Shaping a minibinder against a DUF2442 protein

The target was a DUF2442 domain-containing protein from Coriobacteriia, possibly a single domain of it.

Target sequence: MFIKDGIAYAGEPVSGVKVIDAKVVNDLSMLVTFSTGETRLFDAAYLTKLPAFESLANRSVFDAFKIDRGVVTWNDGDIDVAPQEMYVKSFKYETVA

Starting minibinder, 81 residues: GYRIELYEDGKFIRAEDVPMASIMRVLKFLMDILGVYEEEAFIPMPADSPNALRVRFAGYLFLVENDPKERKYRVYLLSKN

The predicted pose of the binder on its target:
């Protein structure tokens, strides 16, 4: 973990991860495909407890995400999640039985 | 709130009330039940329904169904390895 501009960030040796594709599943979760070639399950529920992200608890807001230059955003870019955060917080997902 | 219910062979085993719908809460529920606290062992997979996931954890396979109308997850033990 490191601090930049008063904000704590997860420490991660891999950089340059981008979001390629995403799909909302199971209410406040997303299947996210990363530039690593992996598809992972991201549970966004924890974000709704943070003041800046509280509006994501509204499905009409959450479902209306966009991917802008490899970053998942909401509300025309007012809300985003760093791709590295999304990657480290997501679960490995098996796409084939 | 939301509720997580565990079933085995069609029989209700246990339930827990949680603040909200969350796959992470389902994981924590299973961790506490099975005494296994390795998050990396939790592997969700597709199910036949958009409101469900198959989940491998601790040598078991579960079906996790989300019922938003009743505000609960139903977790069914399907098999063990």
């Amino acid at each position: 973990m490191f601090i930049k501009d008063g904000i704590a960030y997860a420490g991660e040796p891999v950089s340059g991860v981008k979001v390629i594709d995403a799909k909302v599943v199971n209410d406040l979760s997303m299947l996210v495909t990363f530039s690593t070639g992996e598809t992972r399950l991201f549970d966004a529920a924890y974000l709704t407890k943070l003041p800046a992200f509280e509006s994501l608890a509204n499905r009409s807001v959450f479902d209306a995400f966009k991917i802008d230059r490899g970053v998942v955003t909401w509300n025309d870019g007012d809300i985003d999640v760093a791709p590295q955060e999304m990657y480290v917080k997501s679960f490995k997902y098996e796409t084939v039985a | 709130g939301y509720r997580i219910e565990l079933y085995e062979d069609g029989k209700f085993i246990r339930a827990e009330d949680v603040p909200m719908a969350s796959i992470m809460r389902v994981l924590k529920f299973l961790m506490d039940i099975l005494g296994v606290y390795e998050e990396e062992a939790f592997i969700p997979m597709p199910a036949d329904s958009p409101n469900a996931l198959r989940v491998r954890f601790a040598g078991y396979l579960f079906l996790v169904e989300n019922d938003p109308k009743e505000r609960k997850y139903r977790v069914y033990l399907l098999s063990k390895n």

The site combined strand residues L41 and D43, helical residues including A45 and K49, and a loop from F91 to T95. Target D43 hydrogen-bonded to binder S22 and the backbone of I23 and M24, at the start of the first helix. Several binder side chains gathered around target F91, while the binder's third strand ran alongside K92 to E94. All structures here, and all gains, losses and ties, were computed rather than measured.

1. Judged against the starting design, L27V with N66Y diminished predicted binding. In the binder's first helix, V27 still met target F91, while Y66, on the fifth strand, turned a glancing contact with target N26 and D27 into a fuller one, hydrogen-bonding to D27. Added contacts thus did not guarantee improvement, and neither change was kept.

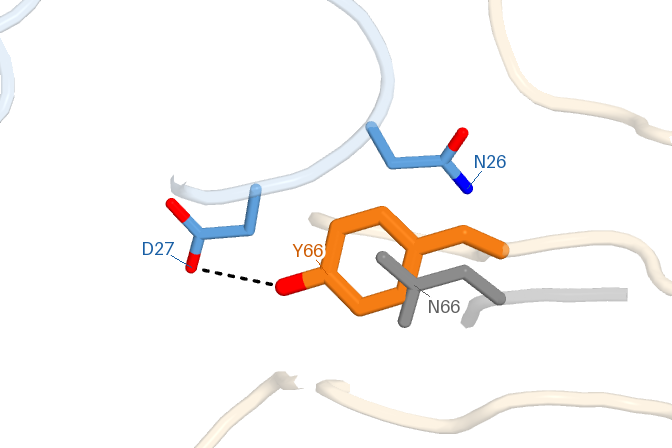
N66Y beside target N26 and D27, with the old side chain gray, the new one orange and target residues blue. Throughout, dashed lines are the polar contacts of just the one model drawn; only those that persist from model to model count as bonds in the text.

2. E39V appeared to compromise modelled binding and was dropped. Valine in this binder loop touched target F91 as glutamate had, but the binder shifted, and its P44 lost target L41 and F91. That lost hydrophobic contact may have outweighed the new ones elsewhere.

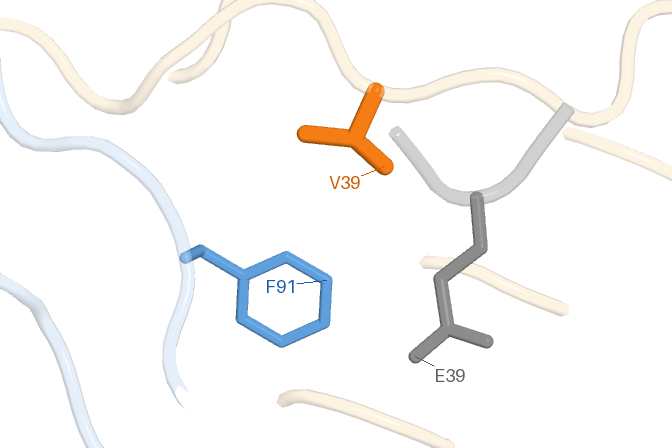
E39V near target F91, with the old binder overlaid on the new pose.

3. With I23E, R25A, L27K and N66D, the predicted interaction suffered greatly, and no reliable bound arrangement emerged. Binder I23 and L27 had both rested against target F91, so placing charges by that ring was a plausible cause, though no change was isolated. The starting design stayed.

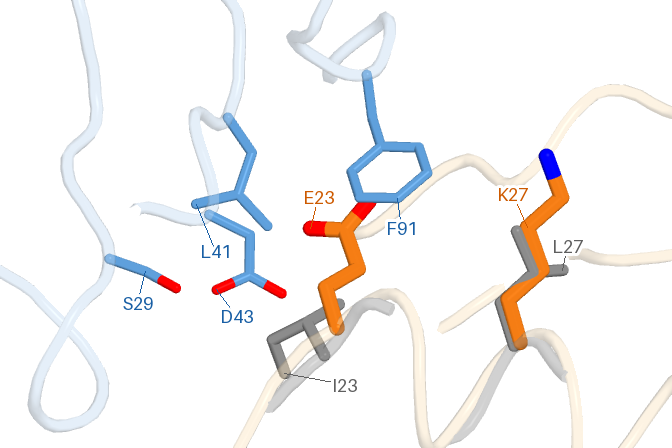
I23E and L27K overlaid on the earlier pose, near target S29, L41, D43 and F91.

4. M20F, A21R, I23V and F42W left the binder's expected hold about as it was. Binder F20 and W42 preserved their predecessors' contacts, and R21 formed a salt bridge with target D27, but the shorter V23 no longer reached F91. Gains and losses may have cancelled, and the candidate was set aside.

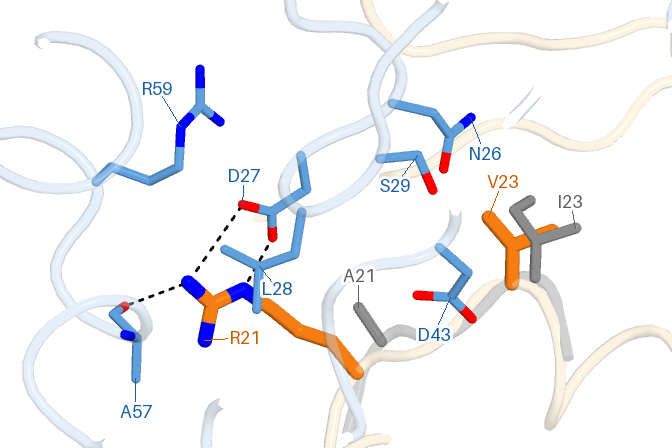
A21R and I23V among target residues including D27, L28, D43 and A57.

5. As a variant of the starting design, I23R was predicted to be a far weaker binder and was discarded. Isoleucine had touched target F91 while its backbone bonded to D43; with arginine, the binder could not be placed reliably. This spot probably could not accommodate a long, charged side chain.

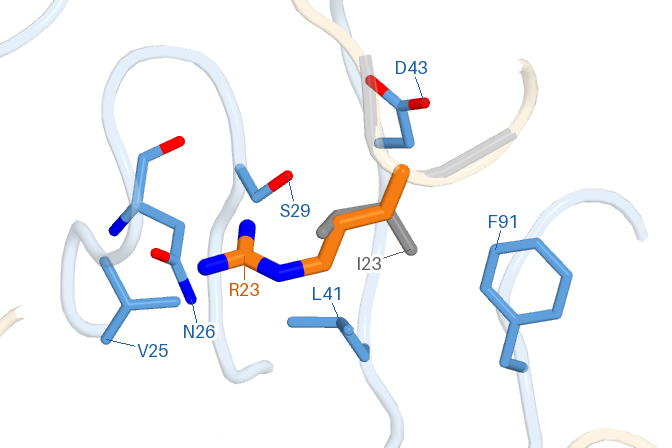
I23R overlaid on the earlier pose, near target N26, L41, D43 and F91.

6. Following A21T, E39D, E40D and P44F, the complex showed improved computed binding. On the binder's third strand, F44 retained contact with target L41, F91 and Y93 and extended the backbone pairing from E94 to K92. Unlike proline, phenylalanine has a backbone NH to donate, and its ring suits hydrophobic neighbours. Binder T21 hydrogen-bonded to target D27, while D39 left F91 and D40 had no lasting partner. All four changes were carried forward, with the credit undivided.

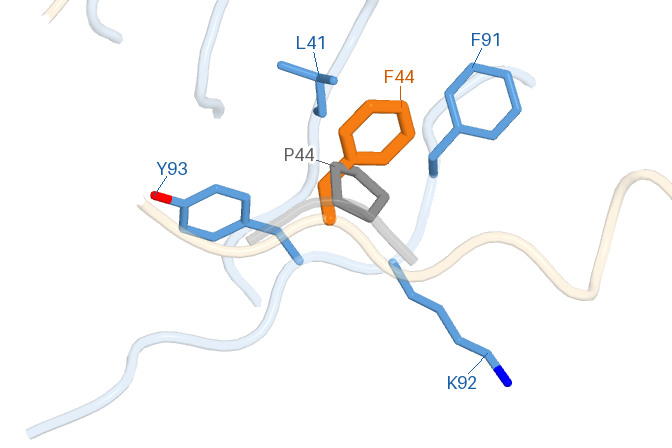
P44F beside target L41, F91, K92 and Y93.

7. Judged against the best design so far, L27A improved predicted binding and was kept. Alanine still touched target F91, binder I23 and F42 regained that ring, and M24 reached target Y46. The smaller side chain probably let its neighbours settle closer.

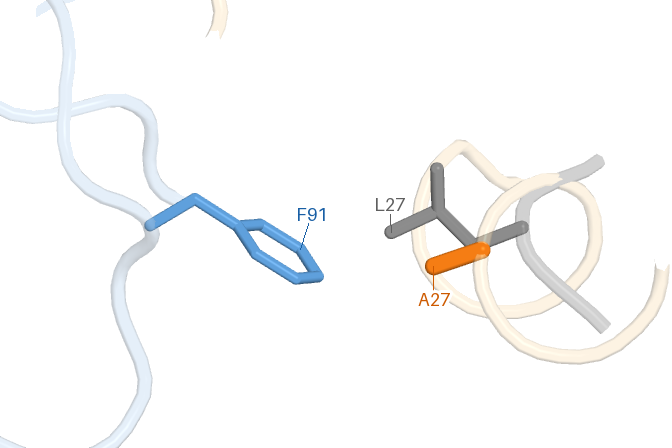
L27A beside target F91.

8. Y37D with D39E appeared neutral in the predictions and was not adopted. Neither binder loop position had engaged the target steadily, and E39 now only grazed target I3, consistent with so little effect.

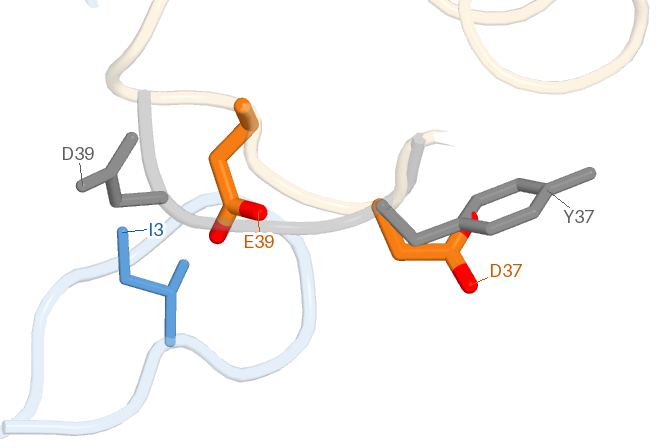
D39E and Y37D with target I3, the old binder overlaid on the new pose.

9. The modelled interaction between the target and the M20Y variant was essentially unaffected. Methionine in this binder loop had touched target A45, and tyrosine added K49, but neighbouring T21 lost its hydrogen bond to target D27. The trade may have been even, and the change was not taken up here.

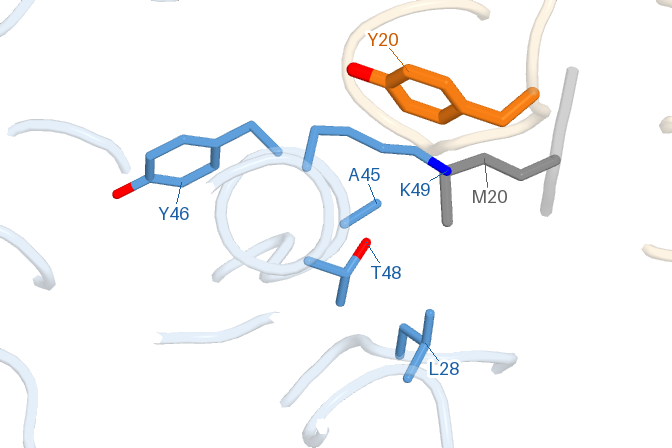
M20Y near target A45, Y46 and K49.

10. M20Y with T21A left the predicted hold tighter, and both were kept. Binder Y20 lay against target A45, Y46 and K49, while A21 gave up threonine's contacts with D27 and L28. Since M20Y alone had been neutral, restoring alanine mattered in this setting, perhaps by giving the ring room.

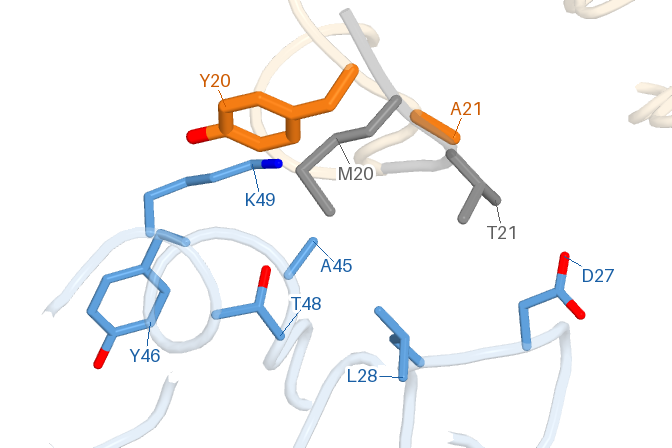
M20Y and T21A near target D27, L28, A45, Y46 and K49.

11. The candidate carrying R25L and E38D was a stronger predicted binder and became the best design so far. Neither position, in the binder's first helix and a loop respectively, held a steady target contact before or after, so the contacts did not explain the gain.

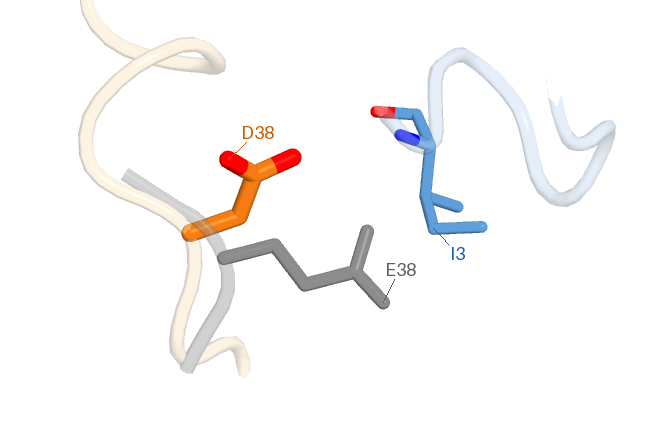
E38D with target I3, the old binder overlaid on the new pose.

12. Following A21F, the complex showed impaired computed binding, so alanine stayed. It had only brushed target A45, and the much larger ring merely skimmed A45 and D27. The binder loop seemingly gained hydrophobic bulk with nowhere to bury it.

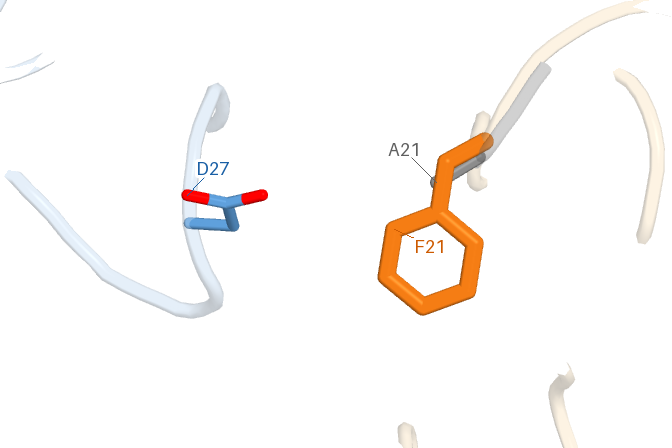
A21F beside target D27.

13. Judged against the best design so far, A27I with D38R sharply diminished predicted binding and was rejected. Binder I27 still met target F91, but F42 lost that ring, M24 lost K89, and D40 lost a backbone hydrogen bond to K92. Position 38 remained unengaged. Crowding at 27 would fit the earlier benefit of alanine, although the charge reversal could have contributed.

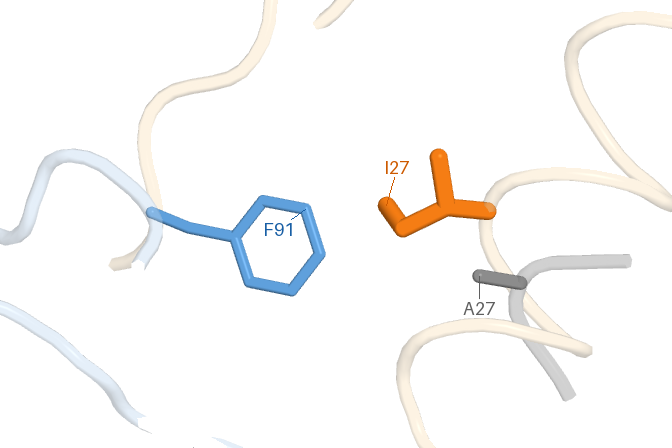
A27I beside target F91.

14. Y20L with S22F appeared to compromise modelled binding, and neither was kept. Binder L20 retained target A45 and K49. F22 leaned on target D43 and Y46 but lacked serine's hydrogen bond to D43, and the bond from the binder's M24 backbone also vanished. A ring was probably a poor substitute for a hydroxyl beside this carboxylate.

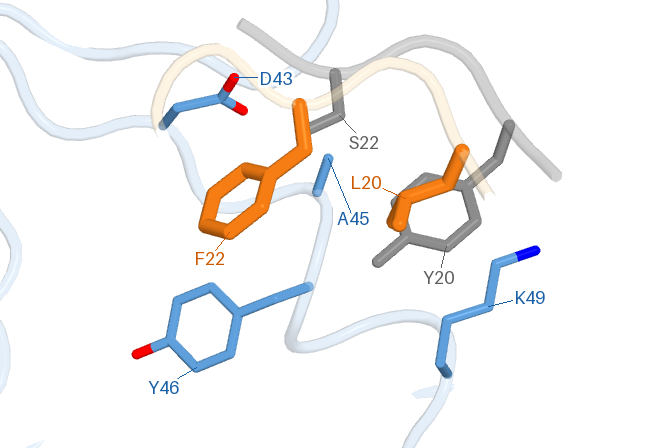
Y20L and S22F near target D43, A45, Y46 and K49.

15. With D38M and D40Q, the predicted interaction suffered, so both loop aspartates stayed. Binder M38 found no stable partner, and Q40 exchanged the backbone hydrogen bond to target K92 for faint contact with M1 and I3. That loss may have outweighed the contacts gained elsewhere.

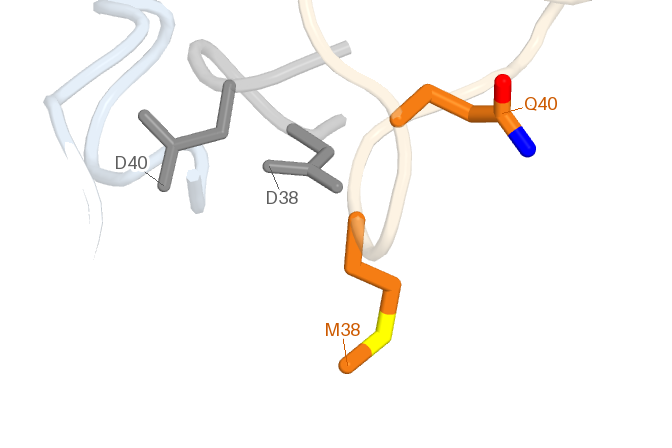
D40Q and D38M, with the old binder overlaid on the new pose.

16. F44L with N66M left the expected hold looser and was dropped. Binder L44 kept the same partners and backbone bonds, while M66 only just reached target N26 and D27. Leucine may have fitted against target F91 and Y93 less well than a ring, but the contacts did not settle the cause.

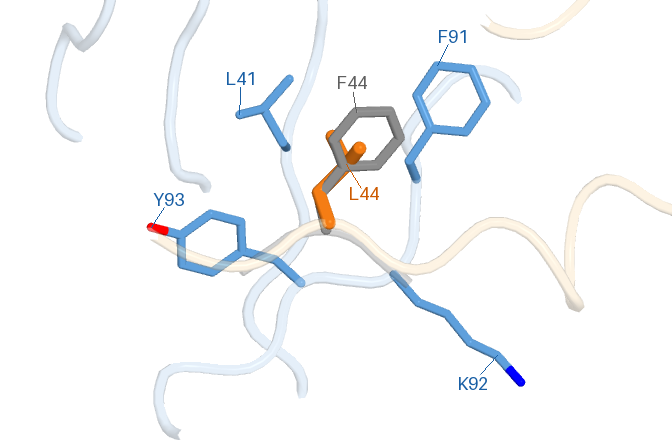
F44L beside target L41, F91, K92 and Y93.

The best design overall was candidate 11, predicted to bind far better than the start, with a confidently modelled interface. It carried M20Y, R25L, L27A, E38D, E39D, E40D and P44F.

Final sequence: GYRIELYEDGKFIRAEDVPYASIMLVAKFLMDILGVYDDDAFIFMPADSPNALRVRFAGYLFLVENDPKERKYRVYLLSKN

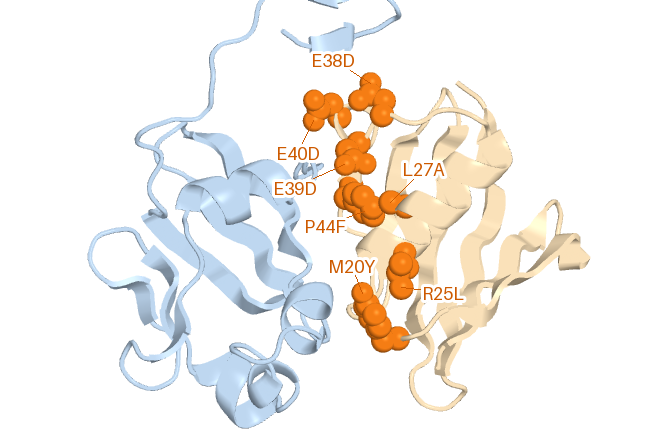
The final complex, with the target pale blue, the binder pale orange and side chains that differ from the start as orange spheres.

The predictions favored a binder that offered target D43 hydrogen bonds from S22 and the backbone of residues 23 and 24, and surrounded target F91 with nonpolar I23, M24, F42 and a small A27. They also favored backbone pairing with target K92 and E94, with an aromatic residue at binder 44 against L41, F91 and Y93. Binder Y20 suited target A45 and K49 when alanine sat beside it at 21. Aspartates at binder 38 and 40 were favored too, though only tested alongside other changes. The features to avoid were charge at binder 23, a large ring at 21 and, on evidence partly from combined changes, bulk at 27 or loss of the hydroxyl at 22.